Scientist: The target is a bacterial RidA family protein. The site combines the exposed backbone of a strand, a helix face made largely of small side chains, and loops bearing acidic and aromatic groups. How does one antibody Fv satisfy such mixed chemistry?

The target sequence is: MPPSLGDSSASAYSHGVRVGDMLFLAGHTGTAENEPTNFDTQARRAFAQLEAVLKTAGGSLNDIVTMTVFITDVRLGPEFLKIRKEILGRDFPASALIGVSRLMPVDGLLEIQAIAVLPCRDTATR

The starting antibody is: VH: QVQLVESGGGVVRPGRSLRLSCAASGFTFSDYDMNWVRQAPGKGLEWVAYISYDGSDKYYRDSVKGRFTISRDDSKNTLYLQMNSLRTEDTAVYYCARDLHPGFSSGAGLGDFYVWGLGTTVTVSS VL: DIVMTQSPLSLSVTPGEPASISCRSSQSDPEKEVIGPRDWYLQKPGHSPQLLIYLSSLRASGVPDRFSGSGSGTEYTLKISRVEAEDVGVYYCMQGSQNSITFGQGTKLEIK

The two are predicted to dock like this:
Amino acid sequence: MPPSLGDSSASAYSHGVRVGDMLFLAGHTGTAENEPTNFDTQARRAFAQLEAVLKTAGGSLNDIVTMTVFITDVRLGPEFLKIRKEILGRDFPASALIGVSRLMPVDGLLEIQAIAVLPCRDTATR
Amino acid sequence: QVQLVESGGGVVRPGRSLRLSCAASGFTFSDYDMNWVRQAPGKGLEWVAYISYDGSDKYYRDSVKGRFTISRDDSKNTLYLQMNSLRTEDTAVYYCARDLHPGFSSGAGLGDFYVWGLGTTVTVSS
Amino acid sequence: DIVMTQSPLSLSVTPGEPASISCRSSQSDPEKEVIGPRDWYLQKPGHSPQLLIYLSSLRASGVPDRFSGSGSGTEYTLKISRVEAEDVGVYYCMQGSQNSITFGQGTKLEIK
Repeated sequence: MPPSLGDSSASAYSHGVRVGDMLFLAGHTGTAENEPTNFDTQARRAFAQLEAVLKTAGGSLNDIVTMTVFITDVRLGPEFLKIRKEILGRDFPASALIGVSRLMPVDGLLEIQAIAVLPCRDTATR
Repeated sequence: QVQLVESGGGVVRPGRSLRLSCAASGFTFSDYDMNWVRQAPGKGLEWVAYISYDGSDKYYRDSVKGRFTISRDDSKNTLYLQMNSLRTEDTAVYYCARDLHPGFSSGAGLGDFYVWGLGTTVTVSS
Repeated sequence: DIVMTQSPLSLSVTPGEPASISCRSSQSDPEKEVIGPRDWYLQKPGHSPQLLIYLSSLRASGVPDRFSGSGSGTEYTLKISRVEAEDVGVYYCMQGSQNSITFGQGTKLEIK
């Protein structure tokens, strides 16, 4: 059973916090109820979740400047790198890939936390 | 199968008290934040109260603060709502709902209101 | 206080035709924008609500791909590309803040 990360309710919940041009993204594991539980699926869903938060703030995955990746089995690091390369394409963020014993979701295999620098706000997109 | 079942509703006069229960099964109850959401007859959904997975944080809508108390008993897999000083405007169907997974970064399916109870009806009338 | 305003409050749609529902939040903090839950729920007649879309745009497990969500800032939209009879019910948007959750007023979808 994973312990709470503290911001797990609507009153304390934050998928990300924008301060000026910076977006501080919460960690995302890509786990989901009633979805396949495997590394490839979780990794791709974690990126989709990060992208959804970024789009809400007017940004994109290309705006991520640093990324910390927590992984429960470091031997899957090469698979993660392959998936990240495919999804981001180029202009890769500063990065750490770190092995951990467990993640908050009991079936979580990885978690991605990131910081993005967003484009200047455009009055047309407000 | 994952299930939430409310009980304890009834017809009471203003100023009286009721205690609602929500029995959880099919998942590890102690891993999840929980909420009460209500719906007055012919009206929309209205959030009432939140409790964190470990019981350390509780939040309430303003109109029920000081009158309602949310609590949980993890040994019984049960969520509670103690409703004191009931008013006619508290008349509603009350649902319990499982909140975001403790690893809040996972998004819906693992912590948004993916699981709802069946509802229990509270009628406050003179 | 966050006020969630849905538009329209009622829709009557011919089966197979698209539908669109919008939701507008009354505020965000211009100094510090917190991105919390932004969900869509469907309550079918006589049933409990069910989650359709989370994070403005991601479909919950088991939700057909004819449902899609989009939006940024204070505005977000639910679209149904081809309405089916089983889609009848009331749709609610939802947004979380630090201390509370707010639902929109609901949009009733009916079949013509």

Colleague: All the structures and outcomes here come from computation, and none from laboratory measurement. Numbering runs sequentially along each chain, without an antibody scheme.

At the start, light-chain Glu33 and Ile35 in CDR-L1 form backbone hydrogen bonds with the target strand, at Arg18 and Gly16. Light-chain Leu55 and Leu58 in CDR-L2 lie against the target helix around Gln49 and Ala52. In CDR-H3, heavy-chain Arg98 makes a salt bridge with target Glu33.

Scientist: Taking that design as the current lead, what happens with light-chain p.Glu33Val + p.Arg38Ser + p.Ser57Glu?

Colleague: It ranks lower, so the starting design stays. The mutations remove the charge that pairs light-chain Glu33 with target Arg121, and shorten light-chain Arg38, which rests on target Thr56. Either could matter, but the variant cannot be placed reliably, so its contacts are unknown.

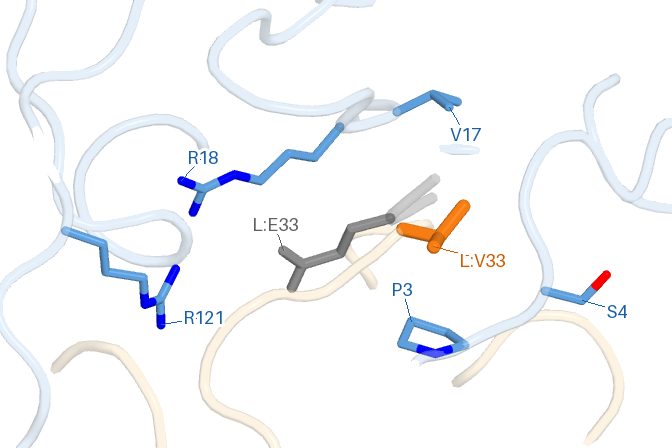
Light-chain p.Glu33Val near target Val17, Arg18 and Arg121, with the old side chain gray, the new one orange and target residues blue. In every panel, a dashed line is a polar contact in that particular model; the text follows the consensus of the predictions, so the two can differ.

Scientist: What about heavy-chain p.Gly107Ser + light-chain p.Gly36Ile?

Colleague: Computed binding goes up, and this becomes the current lead. Heavy-chain Gly107 only grazes target His15, whereas serine brings a hydroxyl and hydrogen-bonds to target Thr29. Light-chain residue 36 trades faint contact with target Tyr13 and His15 for faint contact with Thr56. The antibody also shifts, and heavy-chain Ser106 bonds to target Glu111. The new polar contacts plausibly help, though neither mutation is tested alone.

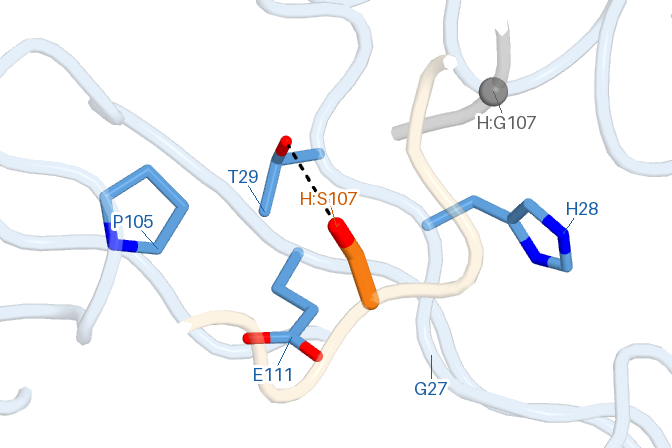
Heavy-chain p.Gly107Ser near target His28, Thr29 and Glu111, with the old binder laid onto the new pose.

Scientist: How does heavy-chain p.Tyr32Ile + light-chain p.Pro37Gln compare?

Colleague: It ranks far lower and is dropped. In the current lead, heavy-chain Tyr32 brushes target Glu33, and light-chain Pro37 sits against target His15. Proline restricts the backbone, so replacing it might loosen CDR-L1, but there is no dependable model of the variant complex to check.

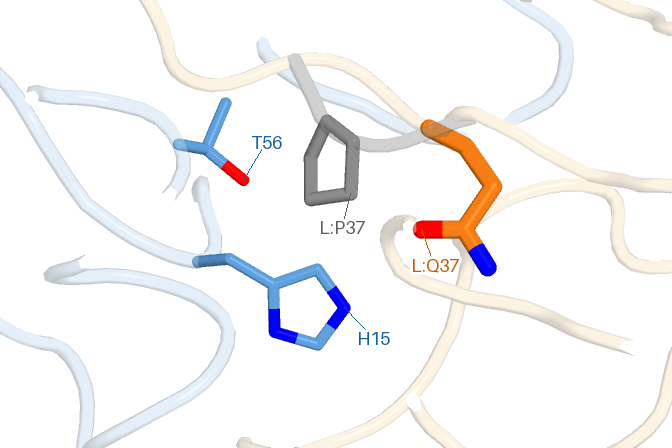
Light-chain p.Pro37Gln beside target His15 and Thr56.

Scientist: And the step with heavy-chain p.Pro102Leu + p.Leu110Asn + light-chain p.Lys32Val?

Colleague: That is predicted to strengthen binding, and all three carry forward. Neither old heavy-chain residue holds a steady contact. Now heavy-chain Leu102 just reaches target Met104, and heavy-chain Asn110 lies against target His15. Light-chain Val32 loses the lysine's contacts with target Leu5 and Val17 but keeps Val19, a suitably nonpolar partner. The credit cannot be divided among them.

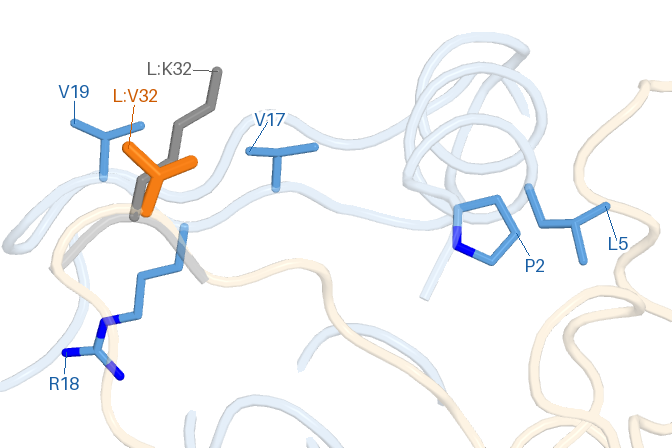
Light-chain p.Lys32Val among target Leu5, Val17 and Val19.

Scientist: What comes of heavy-chain p.Leu100Val + light-chain p.Asp29Glu + p.Ile35Asn?

Colleague: Computed binding goes down sharply, so the current lead stays. Light-chain Ile35 nestles among target Gly16, Leu23, Thr56 and Ala57, where a polar amide would probably be poorly satisfied. The step also alters light-chain Asp29, which pairs with target Arg121, and heavy-chain Leu100, which skims target Tyr13. With no trustworthy placement for the variant, the cause remains uncertain.

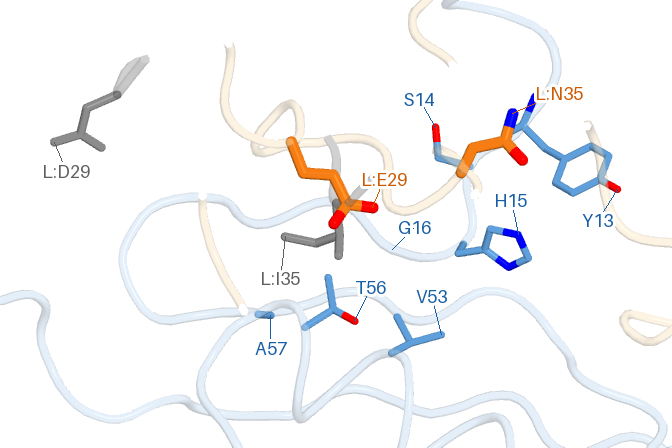
Light-chain p.Ile35Asn + p.Asp29Glu laid onto the earlier design's pose, with target Gly16, Val53, Thr56 and Ala57.

Scientist: Suppose the mutations are heavy-chain p.Arg98Asn + p.Ser107Tyr + light-chain p.Ile35Leu.

Colleague: They are expected to reduce affinity greatly and are not kept. Short, neutral heavy-chain Asn98 loses the salt bridge to target Glu33, a likely cost. Light-chain Leu35 keeps the backbone bond to target Gly16 but, branching differently from isoleucine, loses target Thr56. Heavy-chain residue 107, by now without a steady contact, only grazes target Tyr13 and Glu111 as tyrosine, and the pose moves.

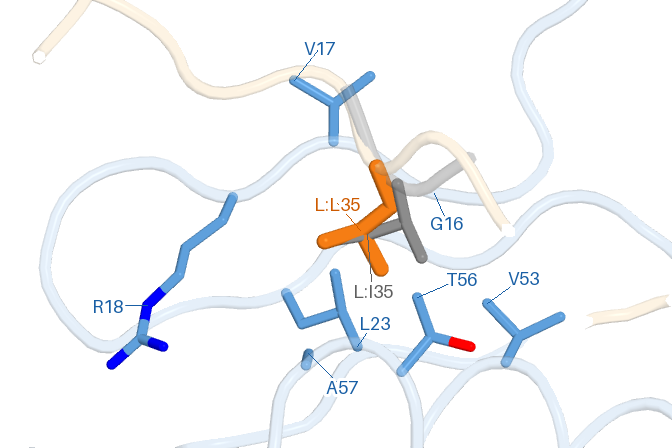
Light-chain p.Ile35Leu among target Gly16, Leu23, Thr56 and Ala57.

Scientist: Where does heavy-chain p.Asn110Phe + light-chain p.Ser56Leu land?

Colleague: It is far inferior by the score and is set aside. Heavy-chain residue 110 leaves target His15. Light-chain Leu56 reaches target Ala52 and Lys55 but cannot make serine's hydrogen bond to target Thr56, and light-chain Ser72 and Tyr76 lose that threonine too. Disturbing this cluster may account for much of the drop.

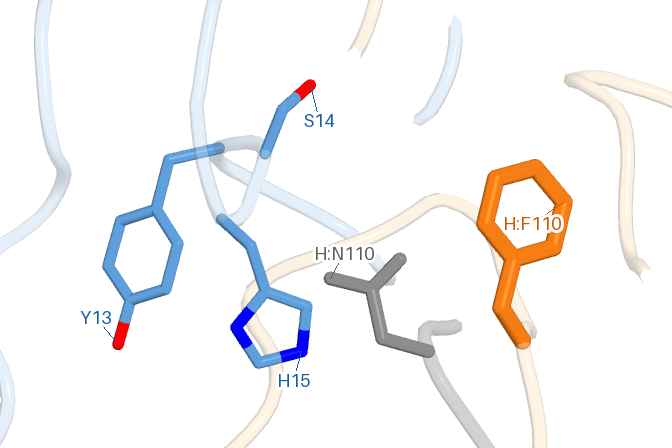
Heavy-chain p.Asn110Phe near target Tyr13, Ser14 and His15.

Scientist: What does heavy-chain p.Ser105Tyr + p.Ser106Trp do?

Colleague: Computed binding is about unchanged, and the serines stay. Both already meet target Tyr13, heavy-chain Ser105 only faintly. In a shifted pose, both aromatic replacements lie against Tyr13 and hydrogen-bond to it through their backbones, and the new tyrosine also reaches target Pro105. The contacts don't explain why this brings no gain.

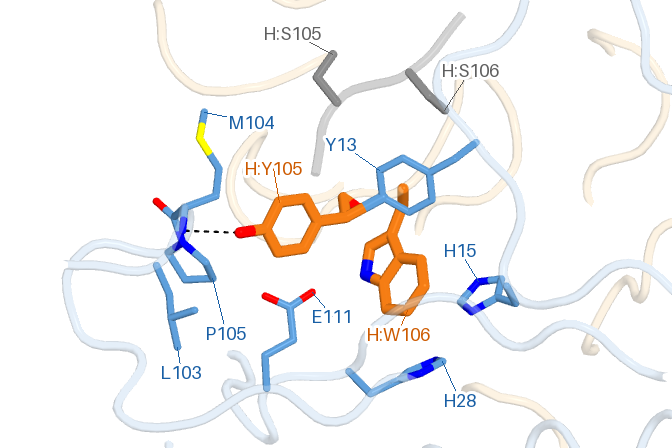
Heavy-chain p.Ser105Tyr + p.Ser106Trp near target Tyr13 and Pro105, with the old binder laid onto the new pose.

Scientist: How about heavy-chain p.Asn110Ser + p.Val115Arg + light-chain p.Glu33Trp?

Colleague: This one ranks lower and is not adopted. Heavy-chain Arg115 forms a salt bridge with target Glu33, which valine hardly reaches, while heavy-chain Ser110 lets go of target His15. Light-chain Trp33 retains the backbone bond to target Arg18 and lies over Arg18 and Val19, but gives up the salt bridge to target Arg121. The new contacts apparently fail to repay the costs.

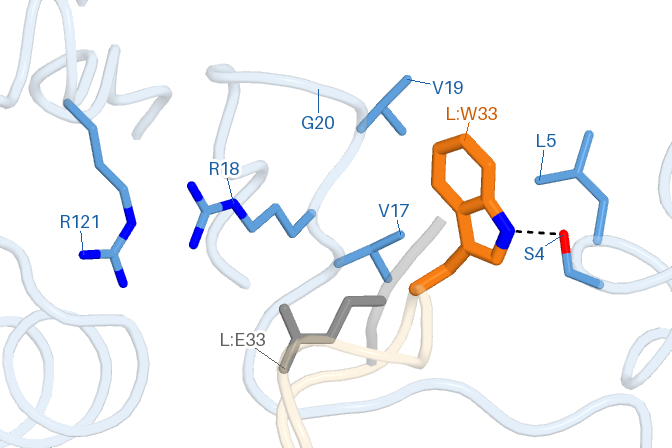
Light-chain p.Glu33Trp beside target Arg18, Val19 and Arg121.

Scientist: And light-chain p.Tyr54Leu + p.Ser57Arg?

Colleague: The pair is predicted to weaken binding markedly, leaving the current lead in place. Light-chain Tyr54, in the framework, lightly touches target Ala32, Arg45 and Gln49, while leucine holds none of them. Light-chain Ser57 skims target Ala52, while arginine presses on Ala52 and Lys55. The pose shifts, perhaps because the longer side chain crowds the helix.

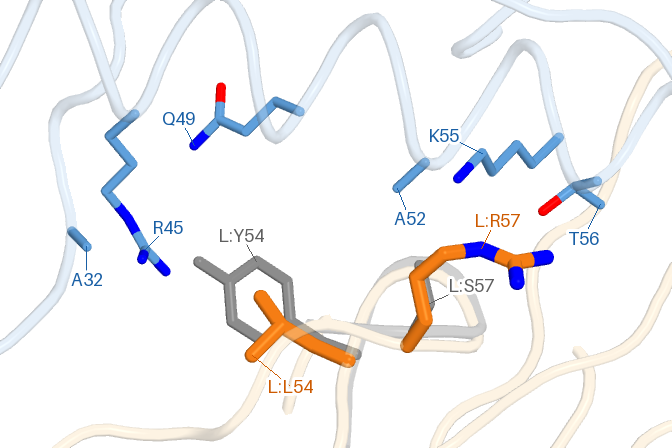
Light-chain p.Tyr54Leu + p.Ser57Arg facing target Arg45, Gln49, Ala52 and Lys55.

Scientist: What is the result of heavy-chain p.Ala108Ile + light-chain p.Leu58Trp + p.Ser61His?

Colleague: It ranks much lower, and none is retained. Light-chain Leu58 fits against target Ala48, Gln49 and Ala52. Tryptophan meets target Arg45 and Ala48 instead, suggesting it is too bulky for the same seat. Light-chain His61 preserves serine's contacts with target Asn34 and Glu35, and heavy-chain Ile108 gains just a glancing contact with target Tyr13.

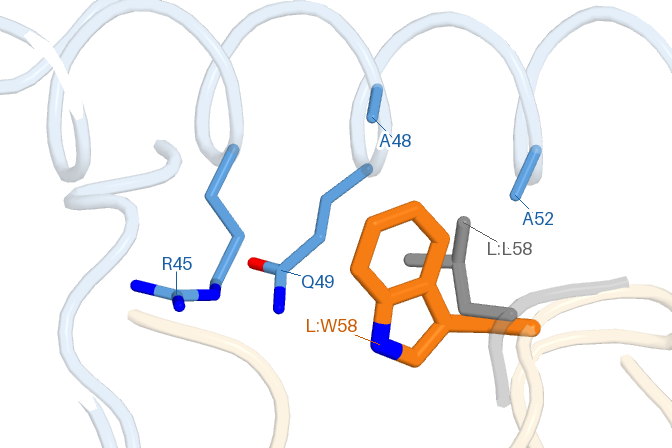
Light-chain p.Leu58Trp with target Arg45, Ala48, Gln49 and Ala52.

Scientist: How does heavy-chain p.Ala108Gly + p.Asn110Pro + light-chain p.Pro30Gly fare?

Colleague: It is expected to enhance affinity and becomes the current lead. Heavy-chain Gly108 makes a backbone hydrogen bond to target Tyr13, where alanine has no steady partner, and light-chain Asn99 gains target Ser8. Heavy-chain Pro110 gives up target His15, so that contact appears dispensable, and light-chain Gly30 loses a faint touch on target Arg121. Glycine and proline change which backbone shapes are accessible, so the benefit may lie in loop conformation.

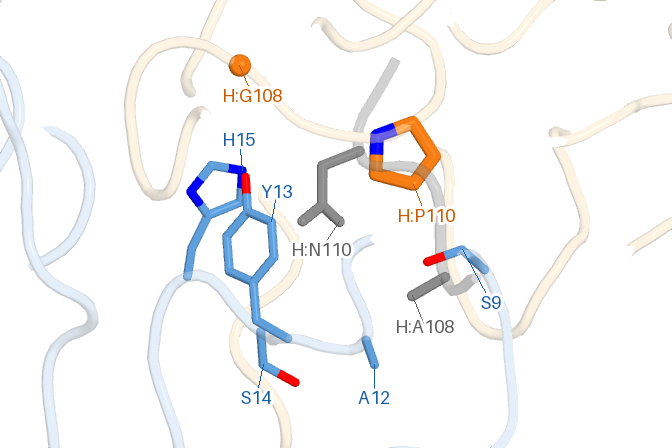
Heavy-chain p.Ala108Gly + p.Asn110Pro near target Tyr13, Ser14 and His15.

Scientist: What follows from heavy-chain p.Val115His + light-chain p.Ile35Phe + p.Ile36His?

Colleague: Computed binding goes down steeply, so the step is discarded. Light-chain Phe35 keeps target Gly16 and Thr56 but exchanges Leu23 and Ala57 for Val53, as though the ring cannot sit where isoleucine does. Light-chain residue 36 loses its slight contact with target Thr56, and light-chain Ser56 loses its hydrogen bond there. A new bond from heavy-chain His115 to target Glu33 does not compensate.

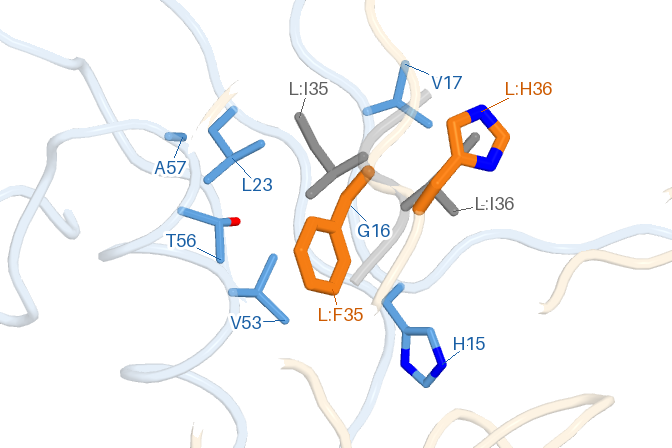
Light-chain p.Ile35Phe + p.Ile36His with target Gly16, Leu23, Val53 and Thr56.

Scientist: Consider heavy-chain p.Tyr50Asp + p.Arg98Lys + light-chain p.Ile36Val.

Colleague: By the score it is far inferior, and the current lead holds. Heavy-chain Lys98 keeps the salt bridge to target Glu33, light-chain Val36 still grazes target Thr56, and heavy-chain Asp50 loses only a marginal contact with target Ala10. Those changes explain little. The cost may be indirect, since heavy-chain Gly108 loses its bond to target Tyr13 and light-chain Asn99 leaves target Ser8.

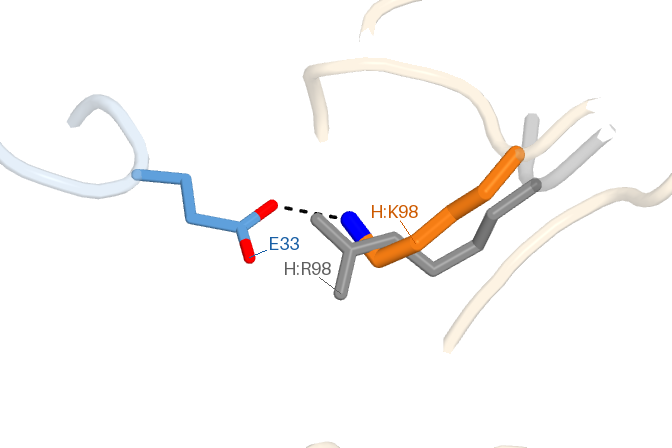
Heavy-chain p.Arg98Lys opposite target Glu33.

Scientist: What about heavy-chain p.Tyr59Val + light-chain p.Asn99Asp?

Colleague: It ranks about level, so nothing is carried forward. Both original residues, in CDR-H2 and CDR-L3, rest on target Ser8. Heavy-chain Val59 meets target Ala10 instead, and light-chain Asp99 brushes target Asp7 and Ala10. This stretch of target loop seems to tolerate different partners.

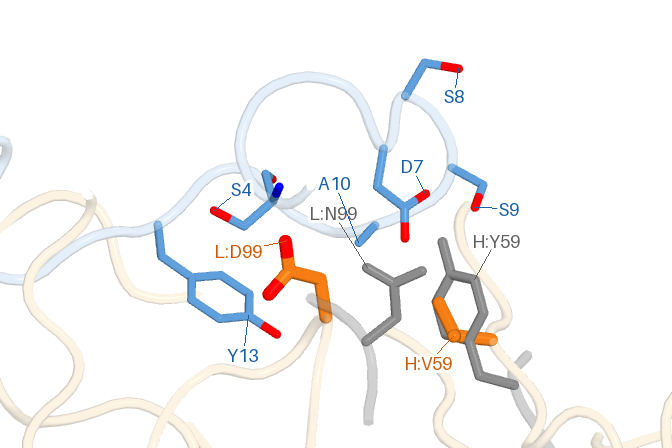
Heavy-chain p.Tyr59Val + light-chain p.Asn99Asp near target Asp7, Ser8 and Ala10.

Scientist: And heavy-chain p.Tyr114Asp + light-chain p.Ser57Met?

Colleague: That is predicted to weaken binding substantially and is not kept. Heavy-chain Tyr114 lies against target Glu33, so aspartate puts like charges together, probably causing repulsion. Light-chain Met57 extends onto target Ala52 and Lys55, just as arginine does, and again the pose shifts. Light-chain Ser61 also loses its hydrogen bond to target Glu35. Either mutation could be responsible.

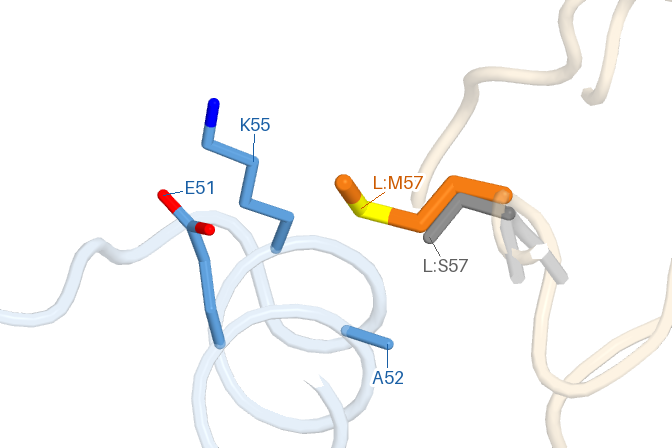
Light-chain p.Ser57Met beside target Glu51, Ala52 and Lys55.

Scientist: Which design ranks highest overall?

Colleague: The one that differs from the start by heavy-chain p.Pro102Leu + p.Gly107Ser + p.Ala108Gly + p.Leu110Pro + light-chain p.Pro30Gly + p.Lys32Val + p.Gly36Ile. It ranks far higher than the start, and its interface is predicted with confidence.

Its sequence is: VH: QVQLVESGGGVVRPGRSLRLSCAASGFTFSDYDMNWVRQAPGKGLEWVAYISYDGSDKYYRDSVKGRFTISRDDSKNTLYLQMNSLRTEDTAVYYCARDLHLGFSSSGGPGDFYVWGLGTTVTVSS VL: DIVMTQSPLSLSVTPGEPASISCRSSQSDGEVEVIIPRDWYLQKPGHSPQLLIYLSSLRASGVPDRFSGSGSGTEYTLKISRVEAEDVGVYYCMQGSQNSITFGQGTKLEIK

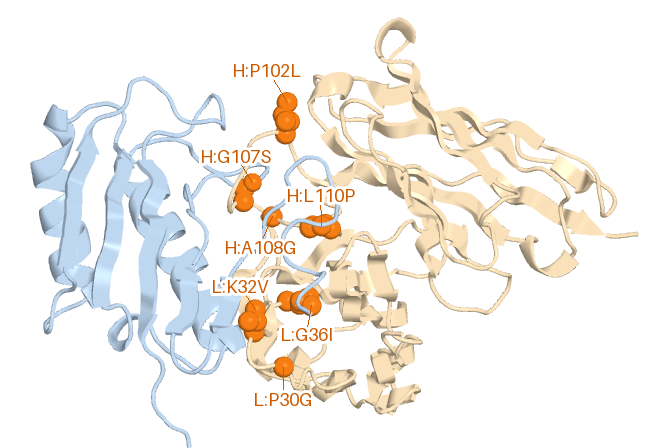
The whole final complex, with the target pale blue, the binder pale orange and side chains that differ from the start as orange spheres.

Scientist: So what does this target want from a binder?

Colleague: Every step combines mutations, so preferences at single positions are inferences. The predictions favor light-chain residues 31, 33 and 35 pairing backbone to backbone with target Gly20, Arg18 and Gly16, with light-chain Ile35 filling the space by target Leu23, Thr56 and Ala57. Along the helix, they favor aliphatic light-chain Leu55 and Leu58, a small light-chain residue 57, and a hydrogen bond from light-chain Ser56 to target Thr56, supported by light-chain Ser72, Gly73 and Tyr76.

At the acidic loop, they favor positive heavy-chain Arg98 and neutral heavy-chain Tyr114 by target Glu33, with polar light-chain Ser61 at target Asn34 and Glu35. They also favor a CDR-H3 shape that lets the backbone of heavy-chain Phe104 and Gly108 bond to target Tyr13.

They argue against replacing light-chain Ile35, adding bulk against the helix, or placing negative charge beside target Glu33. Extra contacts from larger side chains do not by themselves ensure better computed binding.